Researcher: What surface does this minibinder cover on its target, a DUF3558 domain-containing protein from Streptomyces?

Target sequence: MSAHVRRRMNWGAPAATAAALALLVGCSHGPSEGSDKLSVSGLRDKARAAAEDATNCPVHYDVSRAAAKADVTGTAEPGEVSAELDDHAEKDEPIATFKGAVLECAYQLAGEPVTVESIAVERGRAVNLMAPKISADAGLGIDPLKTYLDKVAKADSNAPVLTESGNVASIGLPVDGKGDIALVVTFGENQHTRLSSHQVSVMTAELAGQAKW

Starting binder: MLTEEEKEKIIKKFKEIIKLLKEYFKDDEEYMKFLIRYFLRYLKKKFNIDDEELEEIKKILEKFI

Predicted starting complex, target first:
């Protein structure tokens, strides 16, 4: 089965193939082929890399481009990177039966903090790992938190789900194999963002489309 | 910079979240341990808490799960 249609040639096909472009598909093989499914082990590898060297986010999130798509003025500056893995740290500890990862990449978008959490779990729901942080960032008590997590669980893939405060958004990502993968994006500080709900939703969806490992 | 009162409030709220997740999803001790480790890292960064205080909080929460 033909797995993919060739896109335009690289530098050598400026406009010479107008008839071939009737298919409107380039022939260049990029490292990305559209809607790639993601793996839990792939994010675990990225999280491990960040744990060893936190200089740059090992996942390329172009927050400035996401902002531009949401009609948000400003450029983003990269900030802190951190990661958590479920690997045991002690020589004699039992091997963990749960495989998960959290990769946190922070940015400053024209003075507004933006924090992208990339989460993968082999069982359960990825967003639920963020429940304490979502509660803190969005100011949710237990009942509103449950309502939010239920709403996230029912959402279509690639559909951002915002907290009622409008400053936190969760979005599921397509998974290859077992497990669950999601982004949770926090905008601003102190349970408040200057971005509209529409801007938050558009930025979150764009960042989800950029997720690649 | 956590006071004892702030620490107790954080622990109490996290216990409530653990109970919520157990009721909503199956009781999975390894999942909950990972959640605790991540949240402790978040707390350390947010409140600049030292490792000894974090270890105390960790032990309290892990006994609860």
């Amino acid at each position: 089965m033909s797995a993919h249609v060739r896109r335009r040639m690289n530098w050598g096909a400026p406009a010479a193939t107008a008839a071939a472009l009737a298919l409107l598909v380039g022939c260049s093989h990029g490292p990305s082929e559209g809607s790639d499914k993601l793996s839990v082990s792939g994010l675990r590898d990225k999280a491990r890399a960040a744990a060893e060297d936190a200089t740059n986010c090992p996942v390329h999130y172009d927050v400035s481009r996401a902002a531009a798509k949401a009609d948000v003025t400003g450029t983003a500056e990269p900030g802190e990177v951190s990661a958590e893995l479920d690997d045991h740290a002690e020589k004699d500890e039992p091997i963990a039966t749960f495989k998960g990862a959290v990769l946190e990449c922070a940015y400053q978008l024209a003075g507004e903090p933006v924090t992208v959490e990339s989460i993968a779990v082999e069982r359960g729901r990825a967003v639920n790992l963020m429940a304490p942080k979502i509660s803190a960032d969005a100011g949710l008590g237990i009942d509103p938190l449950k309502t939010y997590l239920d709403k996230v669980a029912k959402a279509d893939s690639n559909a951002p789900v915002l907290t009622e405060s409008g400053n936190v958004a969760s979005i599921g990502l397509p998974v290859d194999g077992k497990g669950d993968i999601a982004l949770v994006v926090t905008f601003g500080e102190n349970q408040h963002t200057r971005l509209s709900s529409h801007q938050v939703s558009v930025m979150t969806a764009e960042l989800a489309g950029q997720a690649k490992w | 910079m956590l006071t004892e009162e702030e620490k107790e409030k954080i622990i109490k709220k996290f216990k409530e979240i653990i109970k919520l997740l157990k009721e909503y999803f199956k009781d999975d001790e390894e999942y909950m341990k990972f959640l605790i480790r991540y949240f402790l890292r978040y707390l350390k960064k947010k409140f600049n808490i030292d490792d000894e205080e974090l270890e105390e909080i960790k032990k309290i929460l892990e006994k609860f799960i």

Modeller: The binder's first helix covers a largely hydrophobic, helical patch around the target's Pro132, Ile142 and Leu145. Its second crosses the target's Phe98 and Leu129 and reaches acidic strands bearing Glu84 and Glu104. All structures and outcomes here are computed predictions, plausible but unconfirmed by measurement.

Researcher: What happens with phenylalanine in place of the binder's Tyr31, which contacts the target's Phe98 and Leu129 and hydrogen-bonds to its backbone at Arg125 and Leu129?

Modeller: Predicted affinity increases greatly, making this design the incumbent, the one that new swaps build on and are compared with. The ring keeps Phe98 and Leu129 and adds the target's Val121, Gly124 and Asn128. Without the hydroxyl, it probably settles better into this hydrophobic pocket.

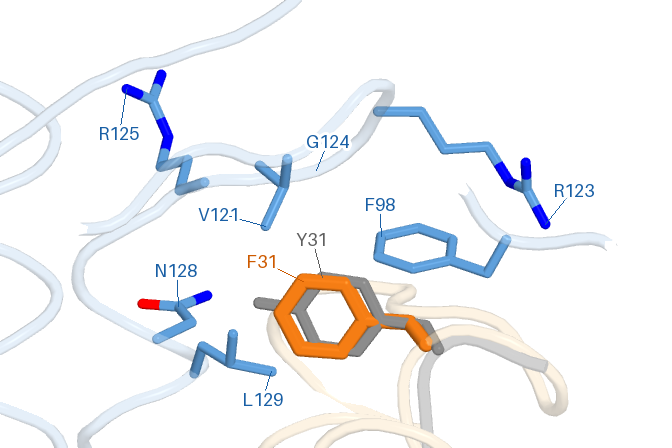
Phenylalanine (orange) in place of Tyr31 (gray), with target residues (blue) including Phe98, Val121 and Leu129. Throughout, dashed lines are the polar contacts of just the one model drawn; the text counts only contacts that most of the models share.

Researcher: And valine in place of both Leu21, which touches the target's Asn128 and Ala131, and Glu30, which touches its Phe98?

Modeller: Predicted binding is weaker. Val30 still meets Phe98, but Val21 hardly reaches its partners. The shorter reach may be responsible, though neither swap is isolated.

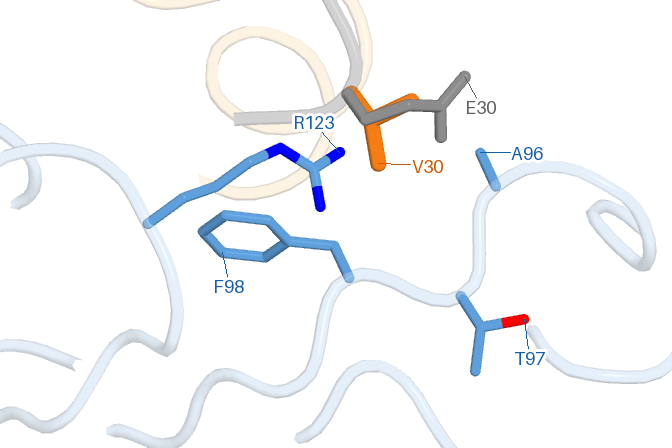
Valine in place of Glu30, near the target's Phe98 and Arg123.

Researcher: The binder's Arg37 forms a salt bridge with the target's Glu84 and hydrogen-bonds to its Leu85 backbone. What about glutamine in its place?

Modeller: Predicted affinity is about the same, so the incumbent stays. Glutamine keeps the backbone bond and hydrogen-bonds to Glu84, suggesting that the positive charge is dispensable.

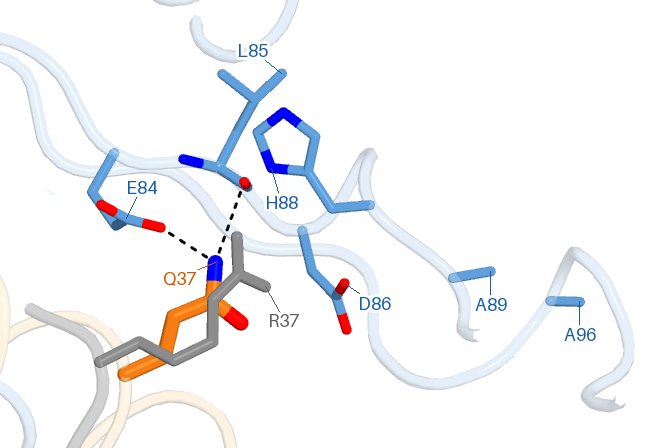
Glutamine in place of Arg37, near the target's Glu84 and Leu85.

Researcher: How about tyrosine in place of Phe34, whose ring sits among the target's Glu84, Leu85, Asp86, Phe98, Gly100, Ala101 and Leu129?

Modeller: This design is expected to be a much weaker binder. No reliable placement emerges, so its contacts are unknown. Burying a hydroxyl in that enclosed site may be costly.

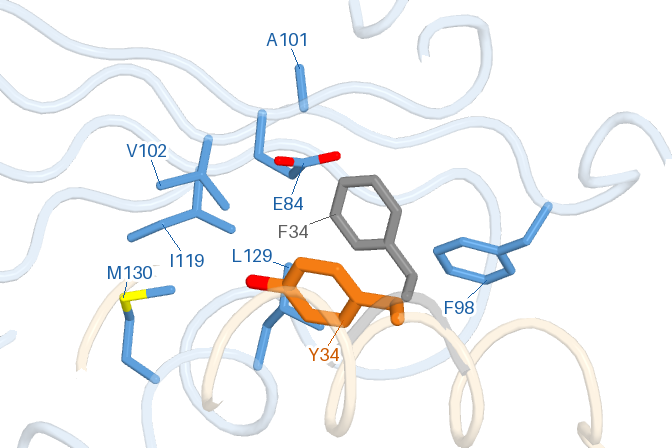
Tyrosine in place of Phe34, overlaid on the incumbent's pose near the target's Phe98, Ala101 and Leu129.

Researcher: Suppose tyrosine goes in place of both Phe31, in the target's Phe98 pocket, and Arg37, beside its Glu84?

Modeller: The modelled interface deteriorates sharply. Tyr31 regains its backbone bonds but loses the target's Val121, while Tyr37 leaves Glu84 for the target's Glu93 and Ile95. Undoing the earlier gain probably contributes, and Tyr37 may add to the loss.

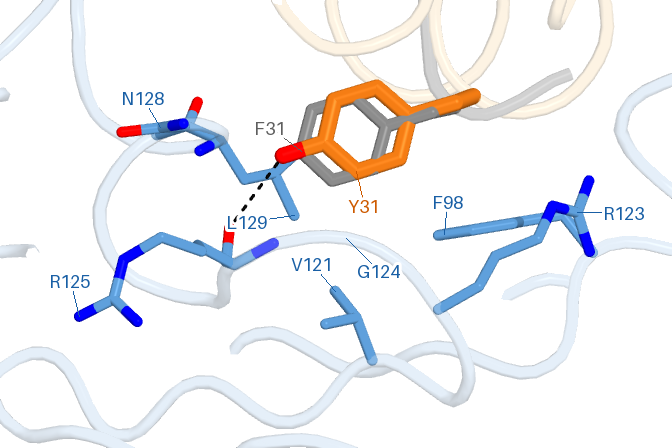
Tyrosine in place of Phe31, near the target's Phe98, Arg125 and Leu129.

Researcher: What about glutamate in place of Arg37, the partner of the target's Glu84, with leucine in place of Phe39, which rests on its Pro132?

Modeller: Predicted affinity decreases steeply, and the binder's position becomes uncertain. Repulsion from Glu84 or poorer cover of Pro132 could each be involved.

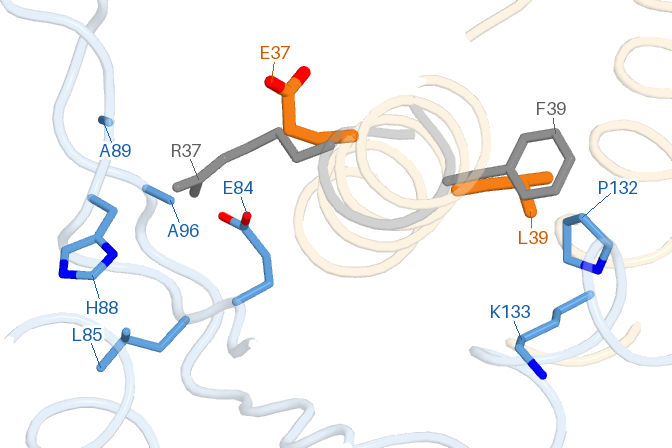
Glutamate in place of Arg37 and leucine in place of Phe39, overlaid on the incumbent's pose near the target's Glu84 and Pro132.

Researcher: And lysine in place of Ile17, which touches the target's Pro132 and Leu145, with methionine in place of the salt-bridging Arg37?

Modeller: Predicted binding is far weaker, with no dependable pose. Lysine would bring charge into a hydrophobic patch, and methionine cannot make arginine's polar bonds. Either might matter.

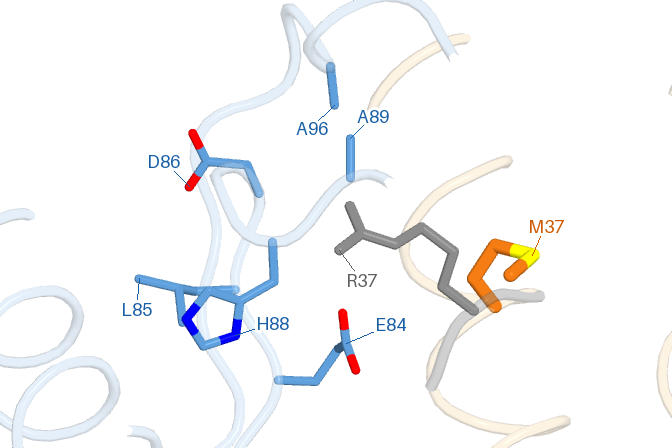
Methionine in place of Arg37, overlaid on the incumbent's pose near the target's Glu84 and Leu85.

Researcher: The binder's Glu16 lies against the target's Ile142. What does tyrosine do in its place?

Modeller: The modelled interface deteriorates greatly. Tyrosine still touches Ile142, while the binder's Phe25 loses the target's Leu149 and Asp150, and the binder's Asp27 loses its bond to the target's Asn128. The local contact doesn't explain so large a drop.

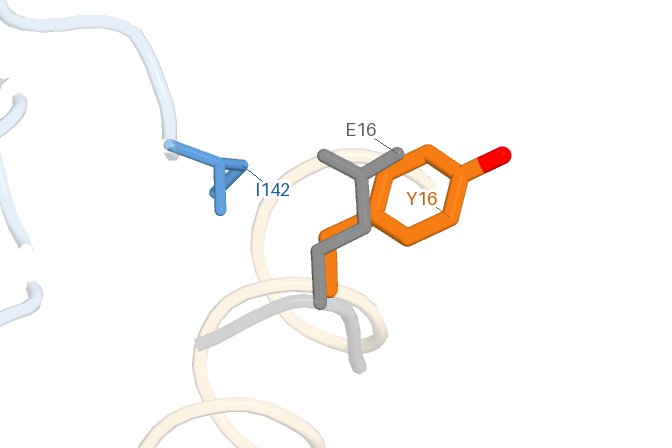
Tyrosine in place of Glu16, beside the target's Ile142.

Researcher: What of tryptophan in place of Phe31 and tyrosine in place of Phe34, where both old rings touch the target's Phe98 and Leu129?

Modeller: That design is expected to be a weaker binder. Both new rings hydrogen-bond to the target's backbone, Trp31 at Arg123 and Tyr34 at Glu84 and Ala101, but they give up its Val121 and Leu85. The bonds apparently don't repay the altered packing.

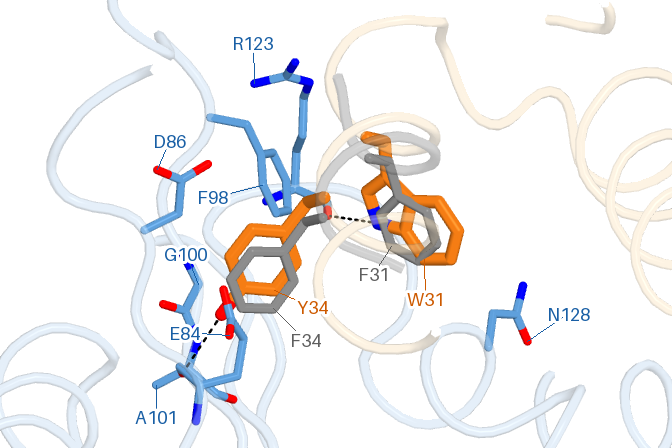
Tryptophan in place of Phe31 and tyrosine in place of Phe34, near the target's Glu84, Phe98 and Arg123.

Researcher: Consider valine in place of that enclosed Phe34, plus glutamate in place of Tyr38, which touches the target's Glu84, Val102 and Met130 and hydrogen-bonds to its Glu104 and Glu117.

Modeller: Predicted affinity hardly changes, and the incumbent remains. Val34 keeps the target's Asp86, Phe98 and Leu129. Glu38 sits near the like charges of Glu104 and Glu117, while the binder's Arg41 moves its salt bridge from Glu84 to Glu104. That may compensate, but the contacts don't fully explain the tolerance.

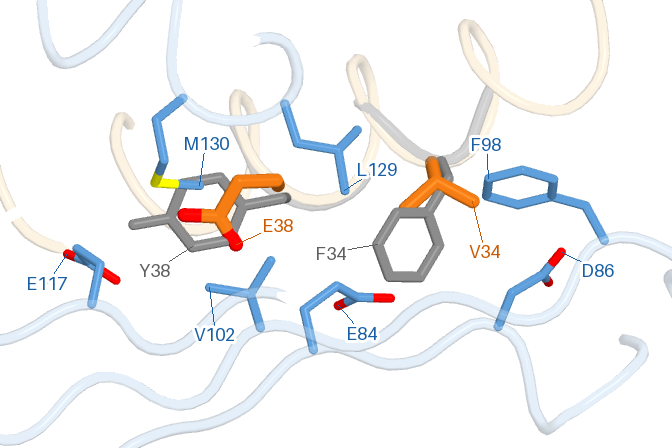
Valine in place of Phe34 and glutamate in place of Tyr38, near the target's Phe98, Val102 and Glu117.

Researcher: And lysine in place of Glu16, beside the target's Ile142, with arginine in place of Phe39, on its Pro132?

Modeller: Predicted binding is much weaker, and the binder cannot be placed with confidence. A charge against the nonpolar proline is one possible cause, though this pair alone cannot establish it.

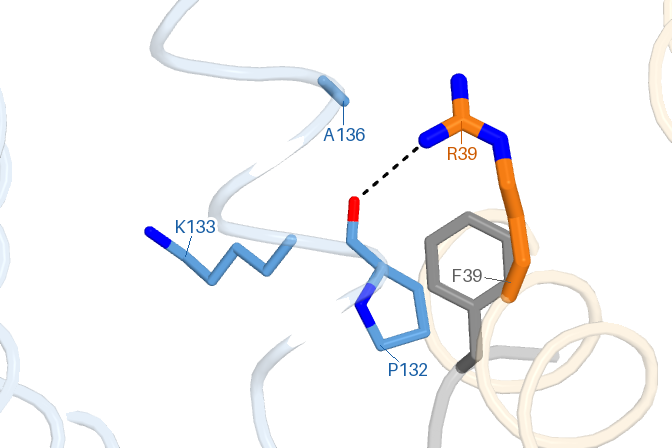
Arginine in place of Phe39, near the target's Pro132, Lys133 and Ala136.

Researcher: What about methionine in place of Phe14, also on the target's Pro132, and asparagine in place of Tyr38, bonded to its Glu104 and Glu117?

Modeller: The modelled interface improves, and both swaps pass into the new incumbent. Met14 keeps Pro132, while Asn38 touches the target's Glu84 and Val102 without tyrosine's bonds. The binder's Phe34 gains Val102, and its Arg41 bridges to Glu104 instead of Glu84. A smaller residue may let these neighbours settle, but the credit cannot be divided.

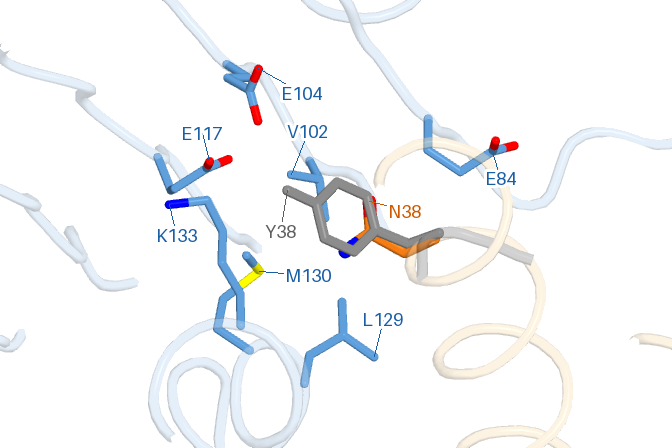
Asparagine in place of Tyr38, near the target's Glu84, Val102 and Glu104.

Researcher: The binder's Lys13 hydrogen-bonds to the target's Ser135 and Leu140 backbone. What if methionine takes its place, with lysine in place of Glu16, next to the target's Ile142?

Modeller: Predicted binding stays level, so neither swap is kept. Lys16 retains Ile142, and Met13 lies against the target's Gly141 and Ile142, perhaps offsetting the lost bonds through packing.

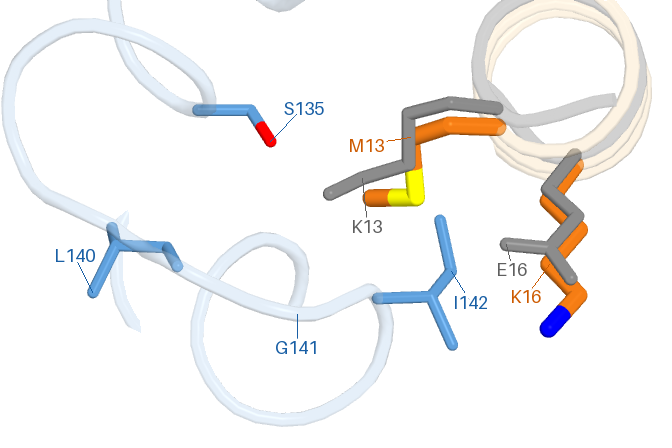
Methionine in place of Lys13 and lysine in place of Glu16, near the target's Ser135, Gly141 and Ile142.

Researcher: How about isoleucine in place of Leu21, against the target's Asn128 and Ala131, and phenylalanine in place of Lys33, which has no consistent target contact?

Modeller: Predicted affinity decreases greatly. The binder adopts a different pose, with Ile21 on the target's Ile142 and Phe33 still lacking a steady partner. Isoleucine, like valine, branches near the backbone and may fit poorly at position 21, although neither appears alone.

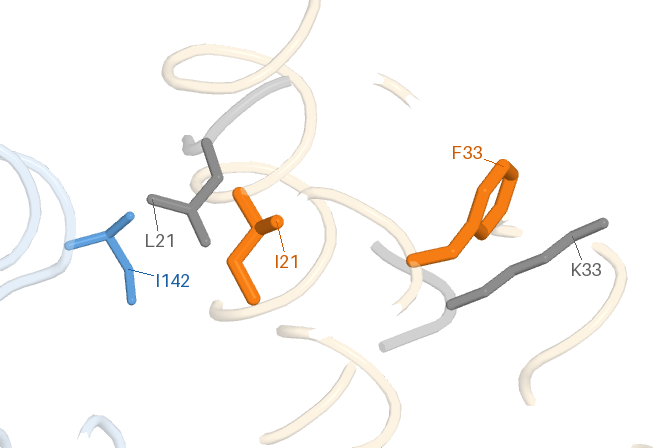
Isoleucine in place of Leu21 and phenylalanine in place of Lys33, with the incumbent overlaid on the new pose and the target's Ile142 drawn.

Researcher: What does lysine in place of Glu16 do by itself, beside the target's Ile142?

Modeller: Predicted affinity is essentially unchanged, and the incumbent stands. Lysine keeps the contact, probably because either flexible chain can lie against Ile142 regardless of charge. This points toward Arg39 as the trouble in the earlier pair, though the incumbent differs.

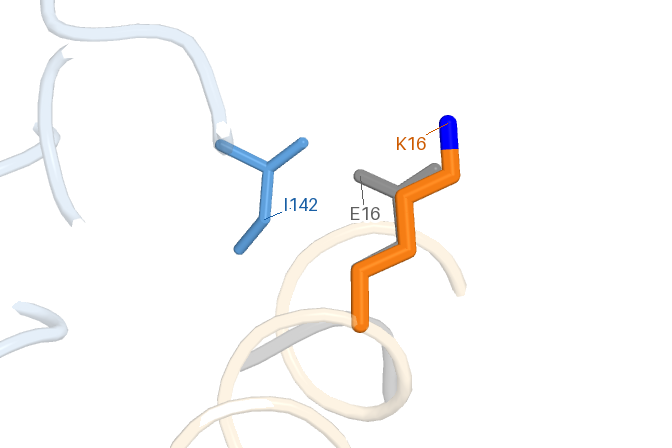
Lysine in place of Glu16, beside the target's Ile142.

Researcher: And threonine in place of Phe34, whose target contacts include Phe98, Val102 and Leu129?

Modeller: It is expected to be a far weaker binder, and no trustworthy pose emerges. Similarly sized valine is tolerated in an earlier pair, so polarity may matter more than lost bulk, consistent with tyrosine's results.

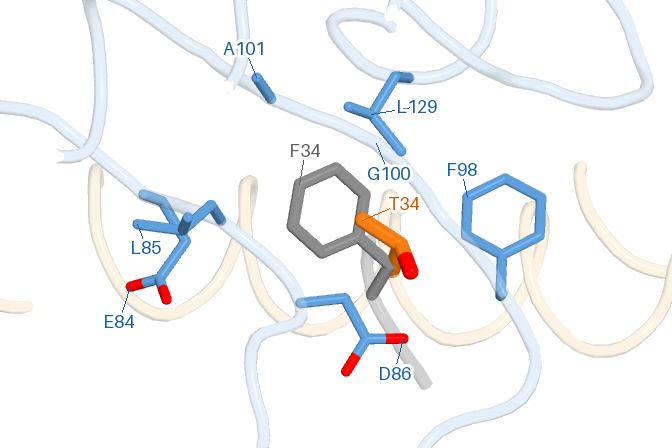
Threonine in place of Phe34, overlaid on the incumbent's pose near the target's Glu84, Phe98 and Leu129.

Researcher: Which design is best overall?

Modeller: The one with phenylalanine in place of Tyr31, methionine in place of Phe14 and asparagine in place of Tyr38. Its predicted binding is much stronger than the starting design's.

Final sequence: MLTEEEKEKIIKKMKEIIKLLKEYFKDDEEFMKFLIRNFLRYLKKKFNIDDEELEEIKKILEKFI

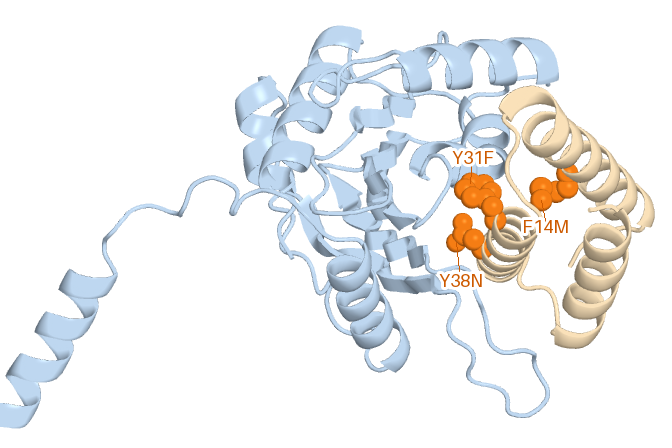
The whole final complex, with the target pale blue, the binder pale orange and the side chains that differ from the start as orange spheres.

Researcher: What does this target want from a binder?

Modeller: The predictions favor hydrophobic side chains at binder positions 31 and 34, against the target's Phe98 and Leu129. Phenylalanine suits both, and hydroxyls are best avoided. On evidence from paired swaps only, they also favor keeping the binder's Ile17, Leu21 and Phe39 around the target's Ala131 and Pro132, with no charge at 17 or 39.

Toward the acidic strands, they favor a flexible hydrogen-bond donor at binder position 37, arginine or glutamine, and accept asparagine at 38 alongside methionine at 14. Position 16 takes glutamate or lysine, but tyrosine there is predicted to weaken binding greatly.